Engineer: The target is transcription elongation factor 1 homolog: MGKRKSKRKAPTKAKAVMPLDTQFNCPFCNHERVCEVKMDREKNVGYISCRVCSEDFQTNINYLSEPIDVYSDWVDACEQANNA

The starting binder is: SMRMRKLEKRFKQRAAQMHRYMQRALKASESEEDKRVIRRIIEVNDKAYAAETKRDKMRYLEELRALGEKLPDDLRREQERLLGRMMSVARQFQ

In silico complex, binder last:
């Protein structure tokens, strides 16, 4: 018995087209479009950081992950920490 | 209450993460069996997103758990992670 992996299409030429939006609003300082995401698909880690307040975050990613998923993970972590 | 509205917002955000991920998985899959499971997960997740009571949310999330067991390992691991985050919020509703 081996673990079954999904059958998946090879990455399309779509990544050579318009890049997805990778600039997001900062959940700490609330400046707009100051956070950038870097996707390290070799290490399967996504990084996001704010160029204004220097807050950052990282989370594990997989081949279907996109920058918005890293941002969503960050916002959720911030909200969980601030949950009253 | 304000607490319940914050929980609802968090729940919907986490459900949206599941929706986006599963839609991408559907597009990338070449297995008709996996596609059928993924479509069903999307349907049930959309019901969880729209559910107004804790009981209904929890019921749909348990259905998502059962469906996730049918996914290949790489999709299953991420689906389980996203489901766990939804469950964590859902348990906090009154």
């Amino acid at each position: 018995m081996g673990k079954r992996k999904s059958k998946r299409k090879a990455p399309t030429k779509a990544k050579a087209v318009m890049p997805l939006d990778t600039q997001f609003n900062c959940p700490f300082c609330n400046h707009e479009r100051v956070c950038e995401v870097k996707m390290d698909r070799e290490k399967n880690v996504g990084y996001i950081s704010c160029r204004v307040c220097s807050e950052d975050f990282q989370t594990n990613i997989n081949y279907l992950s996109e920058p918005i998923d890293v941002y969503s993970d960050w916002v959720d972590a911030c909200e969980q920490a601030n949950n009253a | 209450s304000m607490r319940m509205r914050k929980l609802e917002k968090r729940f919907k955000q986490r459900a949206a993460q599941m929706h986006r991920y599963m839609q991408r998985a559907l597009k990338a899959s070449e297995s008709e069996e996996d596609k059928r499971v993924i479509r069903r997960i999307i349907e049930v997740n959309d019901k969880a997103y729209a559910a107004e009571t804790k009981r209904d949310k929890m019921r749909y999330l348990e259905e998502l758990r059962a469906l996730g067991e049918k996914l290949p390992d790489d999709l299953r691991r991420e689906q389980e992670r996203l489901l766990g985050r939804m469950m964590s919020v859902a348990r906090q509703f009154q």

Analyst: Every structure and outcome here is computed rather than measured, so real binding may differ.

Engineer: In which direction does R3Y push predicted binding?

Analyst: Nowhere; it stays about where it is. Binder position 3, in helix 1, makes no lasting target contact as arginine or tyrosine. The starting binder remains the working design.

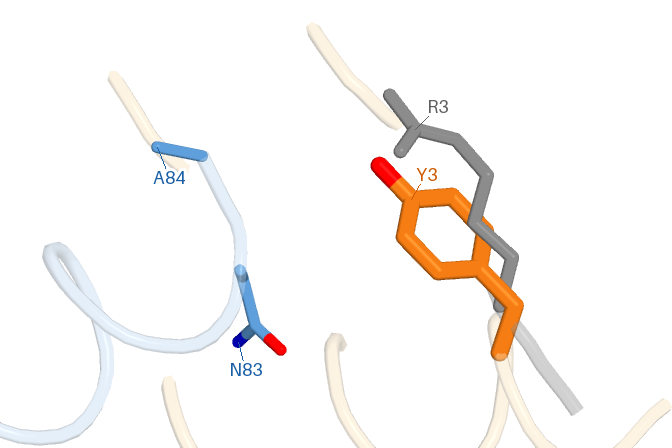
R3Y near target N83 and A84, with the old side chain gray, the new one orange and target residues blue. The close-ups each come from a single predicted structure, whose polar contacts are dashed; some don't hold up in repeat predictions, and the text doesn't count them.

Engineer: Does Q13R make this a better binder in the model?

Analyst: Yes, a far better one. The glutamine in helix 1 only grazes target E79, whereas arginine lies against target V75 and forms salt bridges with D76 and E79. A long, positive side chain seems well suited to this acidic helix. The pose also shifts: binder R10 pairs with target E79, and contacts with target R4 and K9 are lost. This candidate becomes the working design.

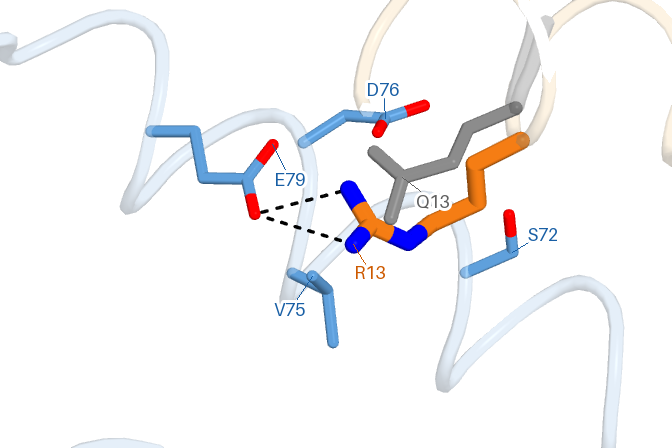
Q13R with target S72, V75, D76 and E79.

Engineer: What's the predicted binding outcome of L75A?

Analyst: A reduction. The leucine in binder helix 4 brushes target loop residues Y63 and L64, and alanine loses that touch. Even slight hydrophobic contact may help, or leucine may support the binder's fold. L75 stays.

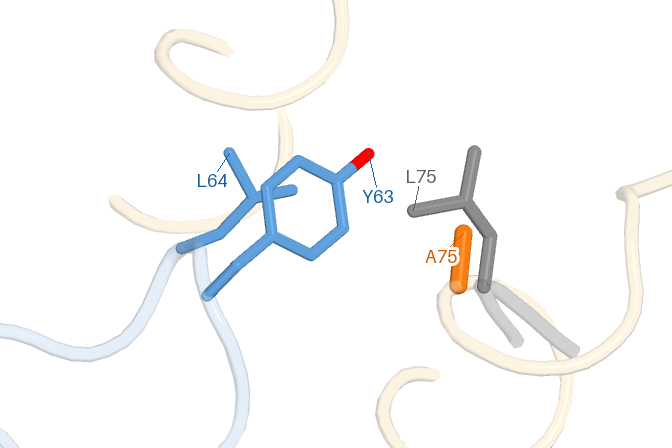
L75A with target Y63 and L64.

Engineer: What's R10Q expected to do to binding?

Analyst: Likely diminish it. Glutamine still rests against target E79 but cannot form arginine's salt bridge, which suggests that the charge matters. The binder keeps R10.

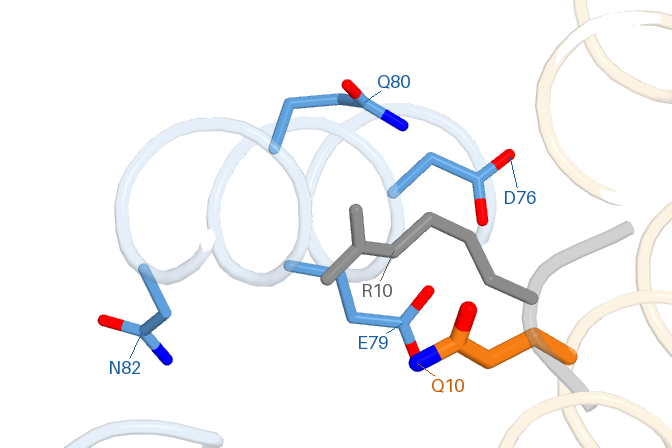
R10Q with target D76, E79, Q80 and N82.

Engineer: Say we engineer in Y49F+D74E+R91E. Predicted gain, loss, or no real change?

Analyst: Gain. Binder positions 49, in helix 2, and 91, in helix 4, have no stable target contact before or after. At 74, the longer glutamate settles against target Y63, which aspartate hardly reaches. The mutations arrive together, so none can take the credit alone. All three enter the working design.

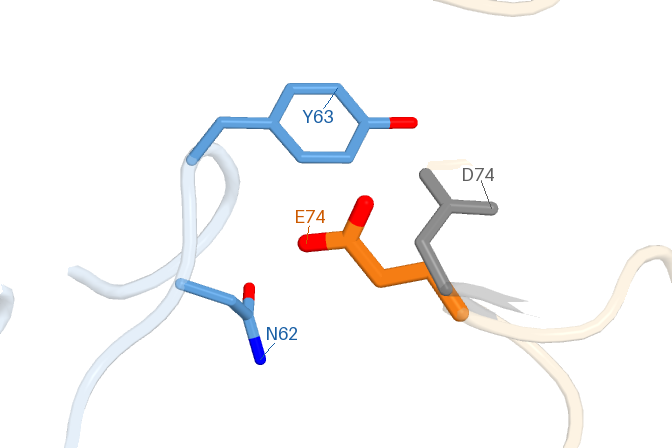
D74E with target N62 and Y63.

Engineer: Evaluate the effect of R10K+R13K+R20K on modelled affinity.

Analyst: It decreases sharply, and the binder can't be placed reliably. In the working design, R10 pairs with target E79, R13 pairs with D76 and E79, and R20 lies against I68 and hydrogen-bonds to S72. Lysine keeps the charge but lacks arginine's flat, hydrogen-bonding guanidinium group. That may be the problem, though it's unclear at which position. The arginines stay.

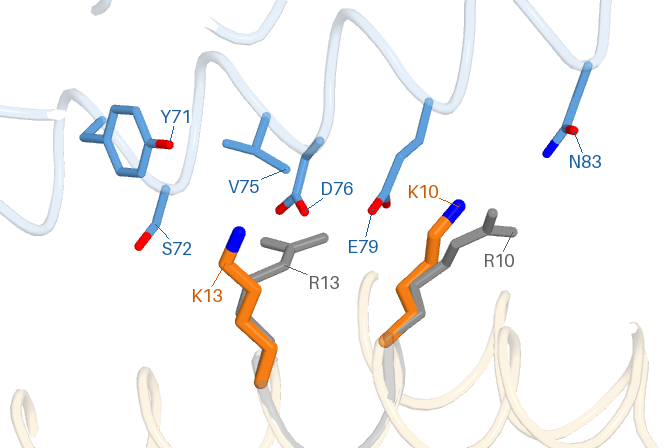
R13K and R10K, laid onto the earlier design's pose, with target S72, V75, D76 and E79.

Engineer: Which way does R24L+A28E+E74D move predicted binding?

Analyst: Steeply downward, with no dependable pose, so the candidate is dropped. Binder R24, in helix 1, normally hydrogen-bonds to the backbone of target L64, lies along L64 and E66, and forms a salt bridge with D69. Leucine can't supply those polar links. Binder A28 skims target L64 and binder E74 contacts Y63, so those mutations could also contribute.

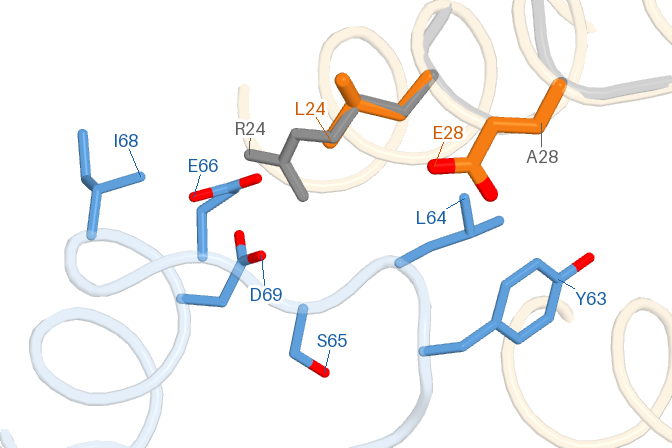
R24L and A28E, laid onto the earlier design's pose, with target Y63, L64, E66 and D69.

Engineer: Is R81H predicted to make a better binder?

Analyst: No, a worse one. The arginine in helix 4 forms a salt bridge with target D73. Histidine, shorter and mostly uncharged, loses touch with the target, which probably explains the drop. Binder R10 and R14 also give up their bridges to target E79, with R10 turning to D76. R81 stays.

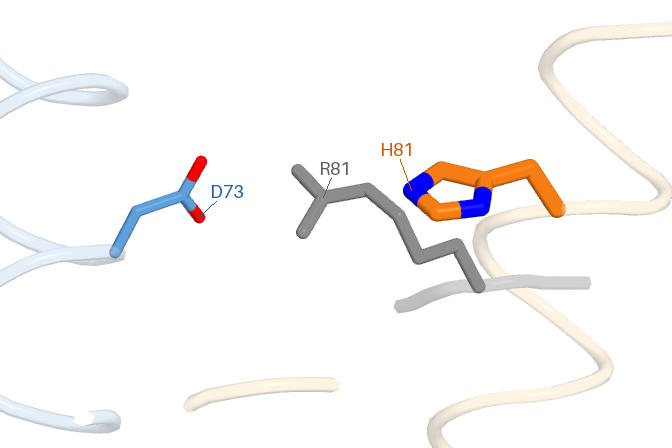
R81H with target D73.

Engineer: What binding outcome is computed for E74D alone?

Analyst: No meaningful shift. Contact with target Y63 fades to a light touch, apparently at little cost. So D74E alone probably doesn't explain the gain from Y49F+D74E+R91E, and the failure of R24L+A28E+E74D points toward its other mutations. The working design keeps E74.

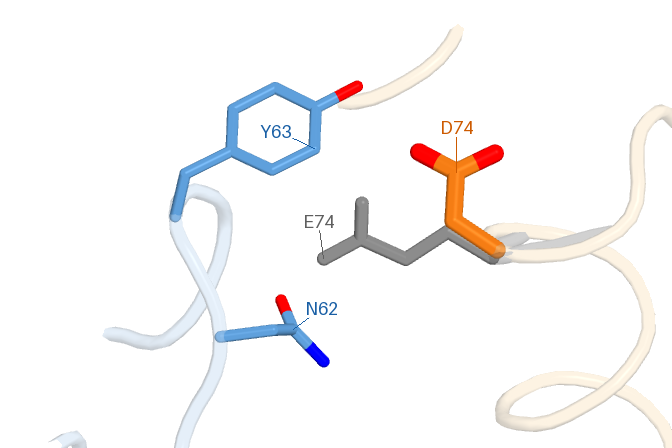
E74D with target N62 and Y63.

Engineer: What's R14F likely to do to binding in the model?

Analyst: Likely diminish it greatly. The arginine in helix 1 rests on target D76 and forms salt bridges with D76 and E79; phenylalanine keeps only the packing. Binder R13 also loses its bridge to D76, while R10 gains one. Either the missing charge or the bulky ring could be responsible, and the mutation is set aside.

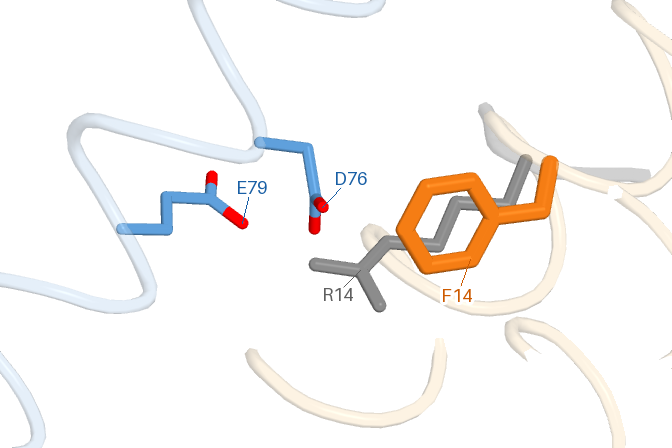
R14F with target D76 and E79.

Engineer: Say we put in R24Q. Is the forecast gain, loss, or no real change?

Analyst: A large loss, with no trustworthy pose. Glutamine can hydrogen-bond, but it is shorter and neutral, so it probably can't link the target's L64 backbone to D69 as arginine does. Changing this position alone is enough to unsettle the modelled complex. R24 stays.

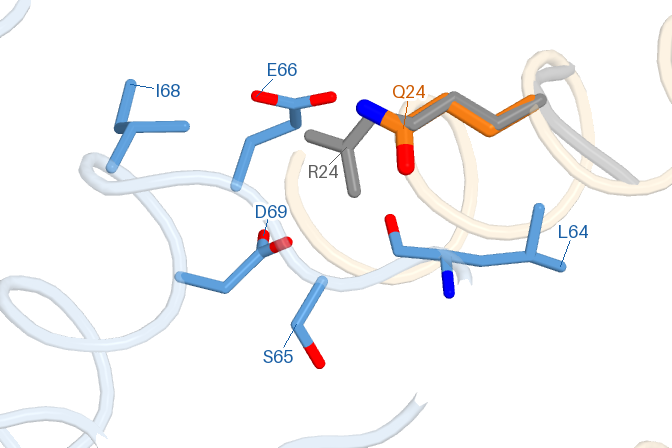
R24Q, laid onto the earlier design's pose, with target L64, E66 and D69.

Engineer: Evaluate the effect of E78Q on predicted affinity.

Analyst: It decreases greatly. Glutamate and glutamine at this helix 4 position both just graze target N62, so the contacts don't explain the result. The binder keeps E78.

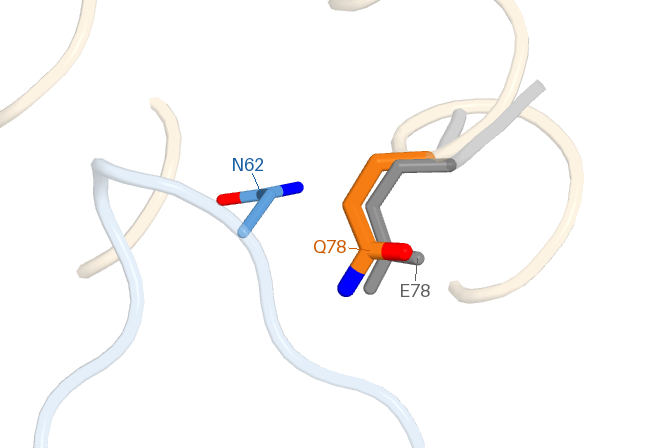
E78Q with target N62.

Engineer: In which direction does R13K+R24L+R85K push modelled binding?

Analyst: Far downward, and the pose becomes uncertain. The candidate alters R13 at target V75, D76 and E79, R24 at the target loop, and helix 4's R85, which forms a salt bridge with target D76. Given R24Q, losing R24 might be enough, so this says little about either lysine. None is kept.

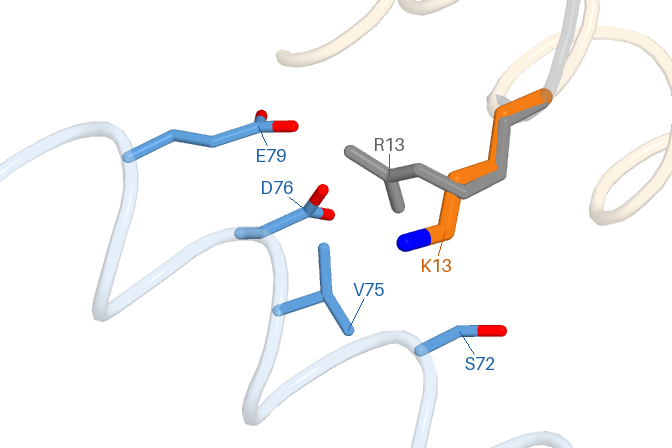
R13K, laid onto the earlier design's pose, with target S72, V75, D76 and E79.

Engineer: Does R13H make a better binder, going by the prediction?

Analyst: No, a much worse one. Histidine still meets target V75, and it contacts S72 and hydrogen-bonds to its backbone, but the salt bridges to D76 and E79 disappear. Binder R20 gains a bridge to target D69 without making up the loss. As with the original glutamine, arginine's reach and charge seem to be what's missing. R13 stays.

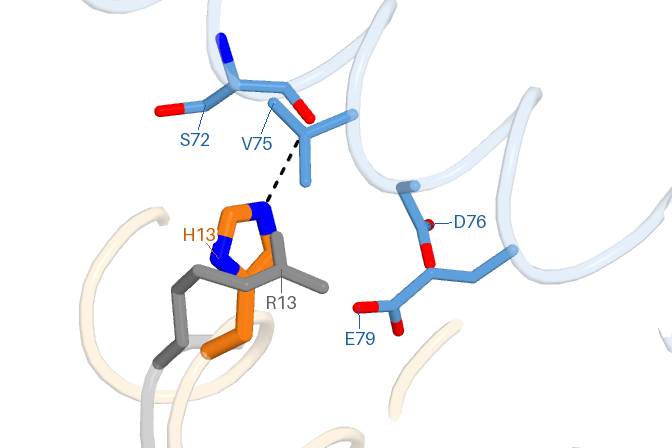
R13H with target S72, V75, D76 and E79.

Engineer: What's the expected binding outcome of R14D?

Analyst: A reduction. Arginine's salt bridges give way to a negative charge close to target D76, which probably repels it. Binder R13 loses its bridge to D76 as well. The working design is unchanged.

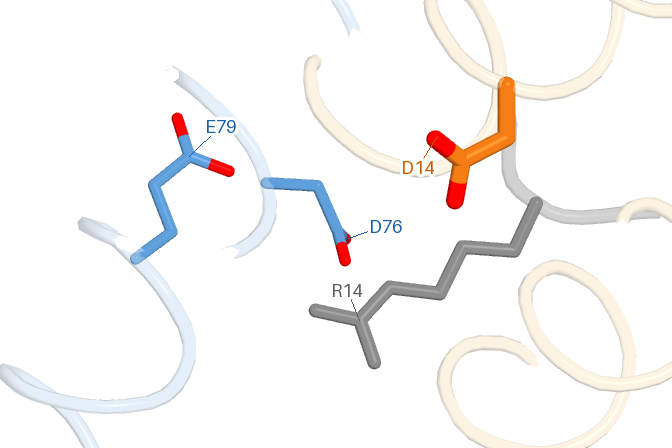
R14D with target D76 and E79.

Engineer: What's R24N predicted to do to binding?

Analyst: Likely diminish it severely; the model finds no convincing placement. Asparagine is neutral and even shorter than glutamine, which fits the idea that spanning target L64 to D69 takes a long, positive side chain. R24 stays.

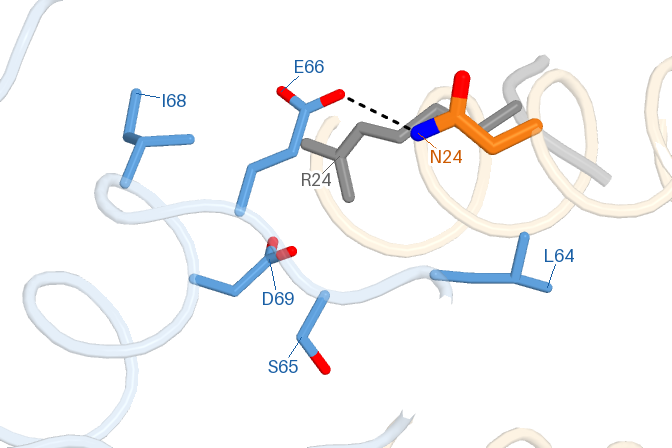
R24N, laid onto the earlier design's pose, with target L64, E66 and D69.

Engineer: Say we engineer in R14L. Expected gain, loss, or no real change?

Analyst: Gain. Leucine rests on target D76 without arginine's salt bridges. Binder R10 moves its bridge from target E79 to D76 and contacts Q80, while binder R13 and R85 lose their bridges to D76. So position 14 apparently needs no positive charge. Phenylalanine causes a similar rearrangement yet fares far worse, which the contacts don't explain; leucine's smaller size may fit better. R14L joins the working design.

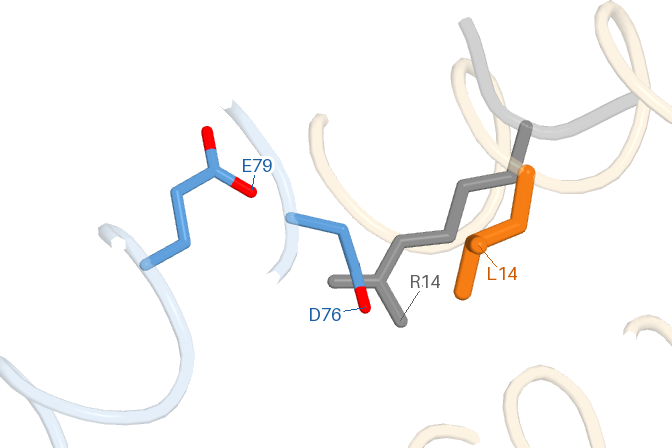
R14L with target D76 and E79.

Engineer: Evaluate the effect of R20F+A28Q+R81N on computed affinity.

Analyst: It decreases heavily, and the pose shifts. Phenylalanine loses R20's contact with target I68 and hydrogen bond to S72, and asparagine loses R81's bridge to target D73. Glutamine at 28 makes fuller contact with target L64 than alanine does. R81H suggests that losing R81 contributes, but the shares can't be separated. The candidate is dropped.

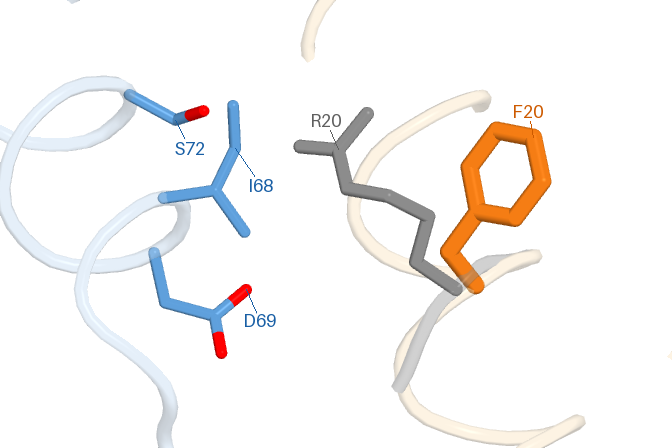
R20F with target I68, D69 and S72.

Engineer: Which design comes out best overall?

Analyst: The one carrying Q13R+R14L+Y49F+D74E+R91E, predicted to bind far better than the start, with a confidently modelled interface: SMRMRKLEKRFKRLAAQMHRYMQRALKASESEEDKRVIRRIIEVNDKAFAAETKRDKMRYLEELRALGEKLPDELRREQERLLGRMMSVAEQFQ

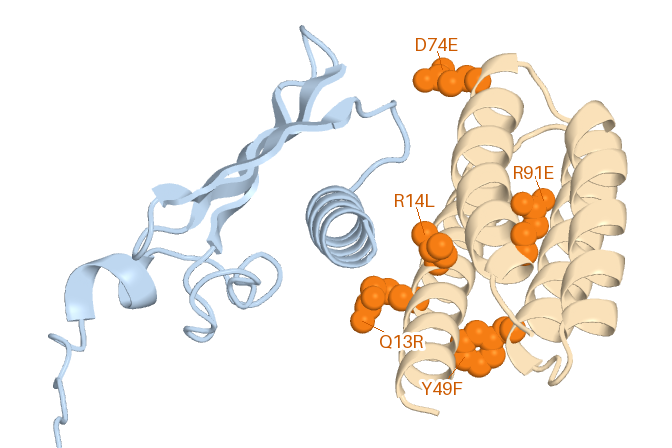
The final complex, with the target pale blue, the binder pale orange and side chains that differ from the start as orange spheres.

Engineer: What does this target want from a binder?

Analyst: The predictions favor arginines along its acidic helix and the adjoining loop. From binder helix 1, R13 lies on target V75 and pairs with E79, R10 pairs with D76, and R24 links the L64 backbone to E66 and D69. From helix 4, R81 and R85 pair with target D73. The support for arginine is clearest at 10, 13, 24 and 81, since R20 and R85 change only alongside other mutations.

Binder Q17 hydrogen-bonds to target D73, R20 to S72 and Y21 to N62, though their individual worth is untested. Position 14 does best with leucine against target D76. Binder L75 and E78 are worth keeping despite slight contact, and position 74 accepts either acidic residue.

The predictions argue against shorter or neutral replacements for the key arginines, exchanging several for lysine at once, and phenylalanine or aspartate at 14.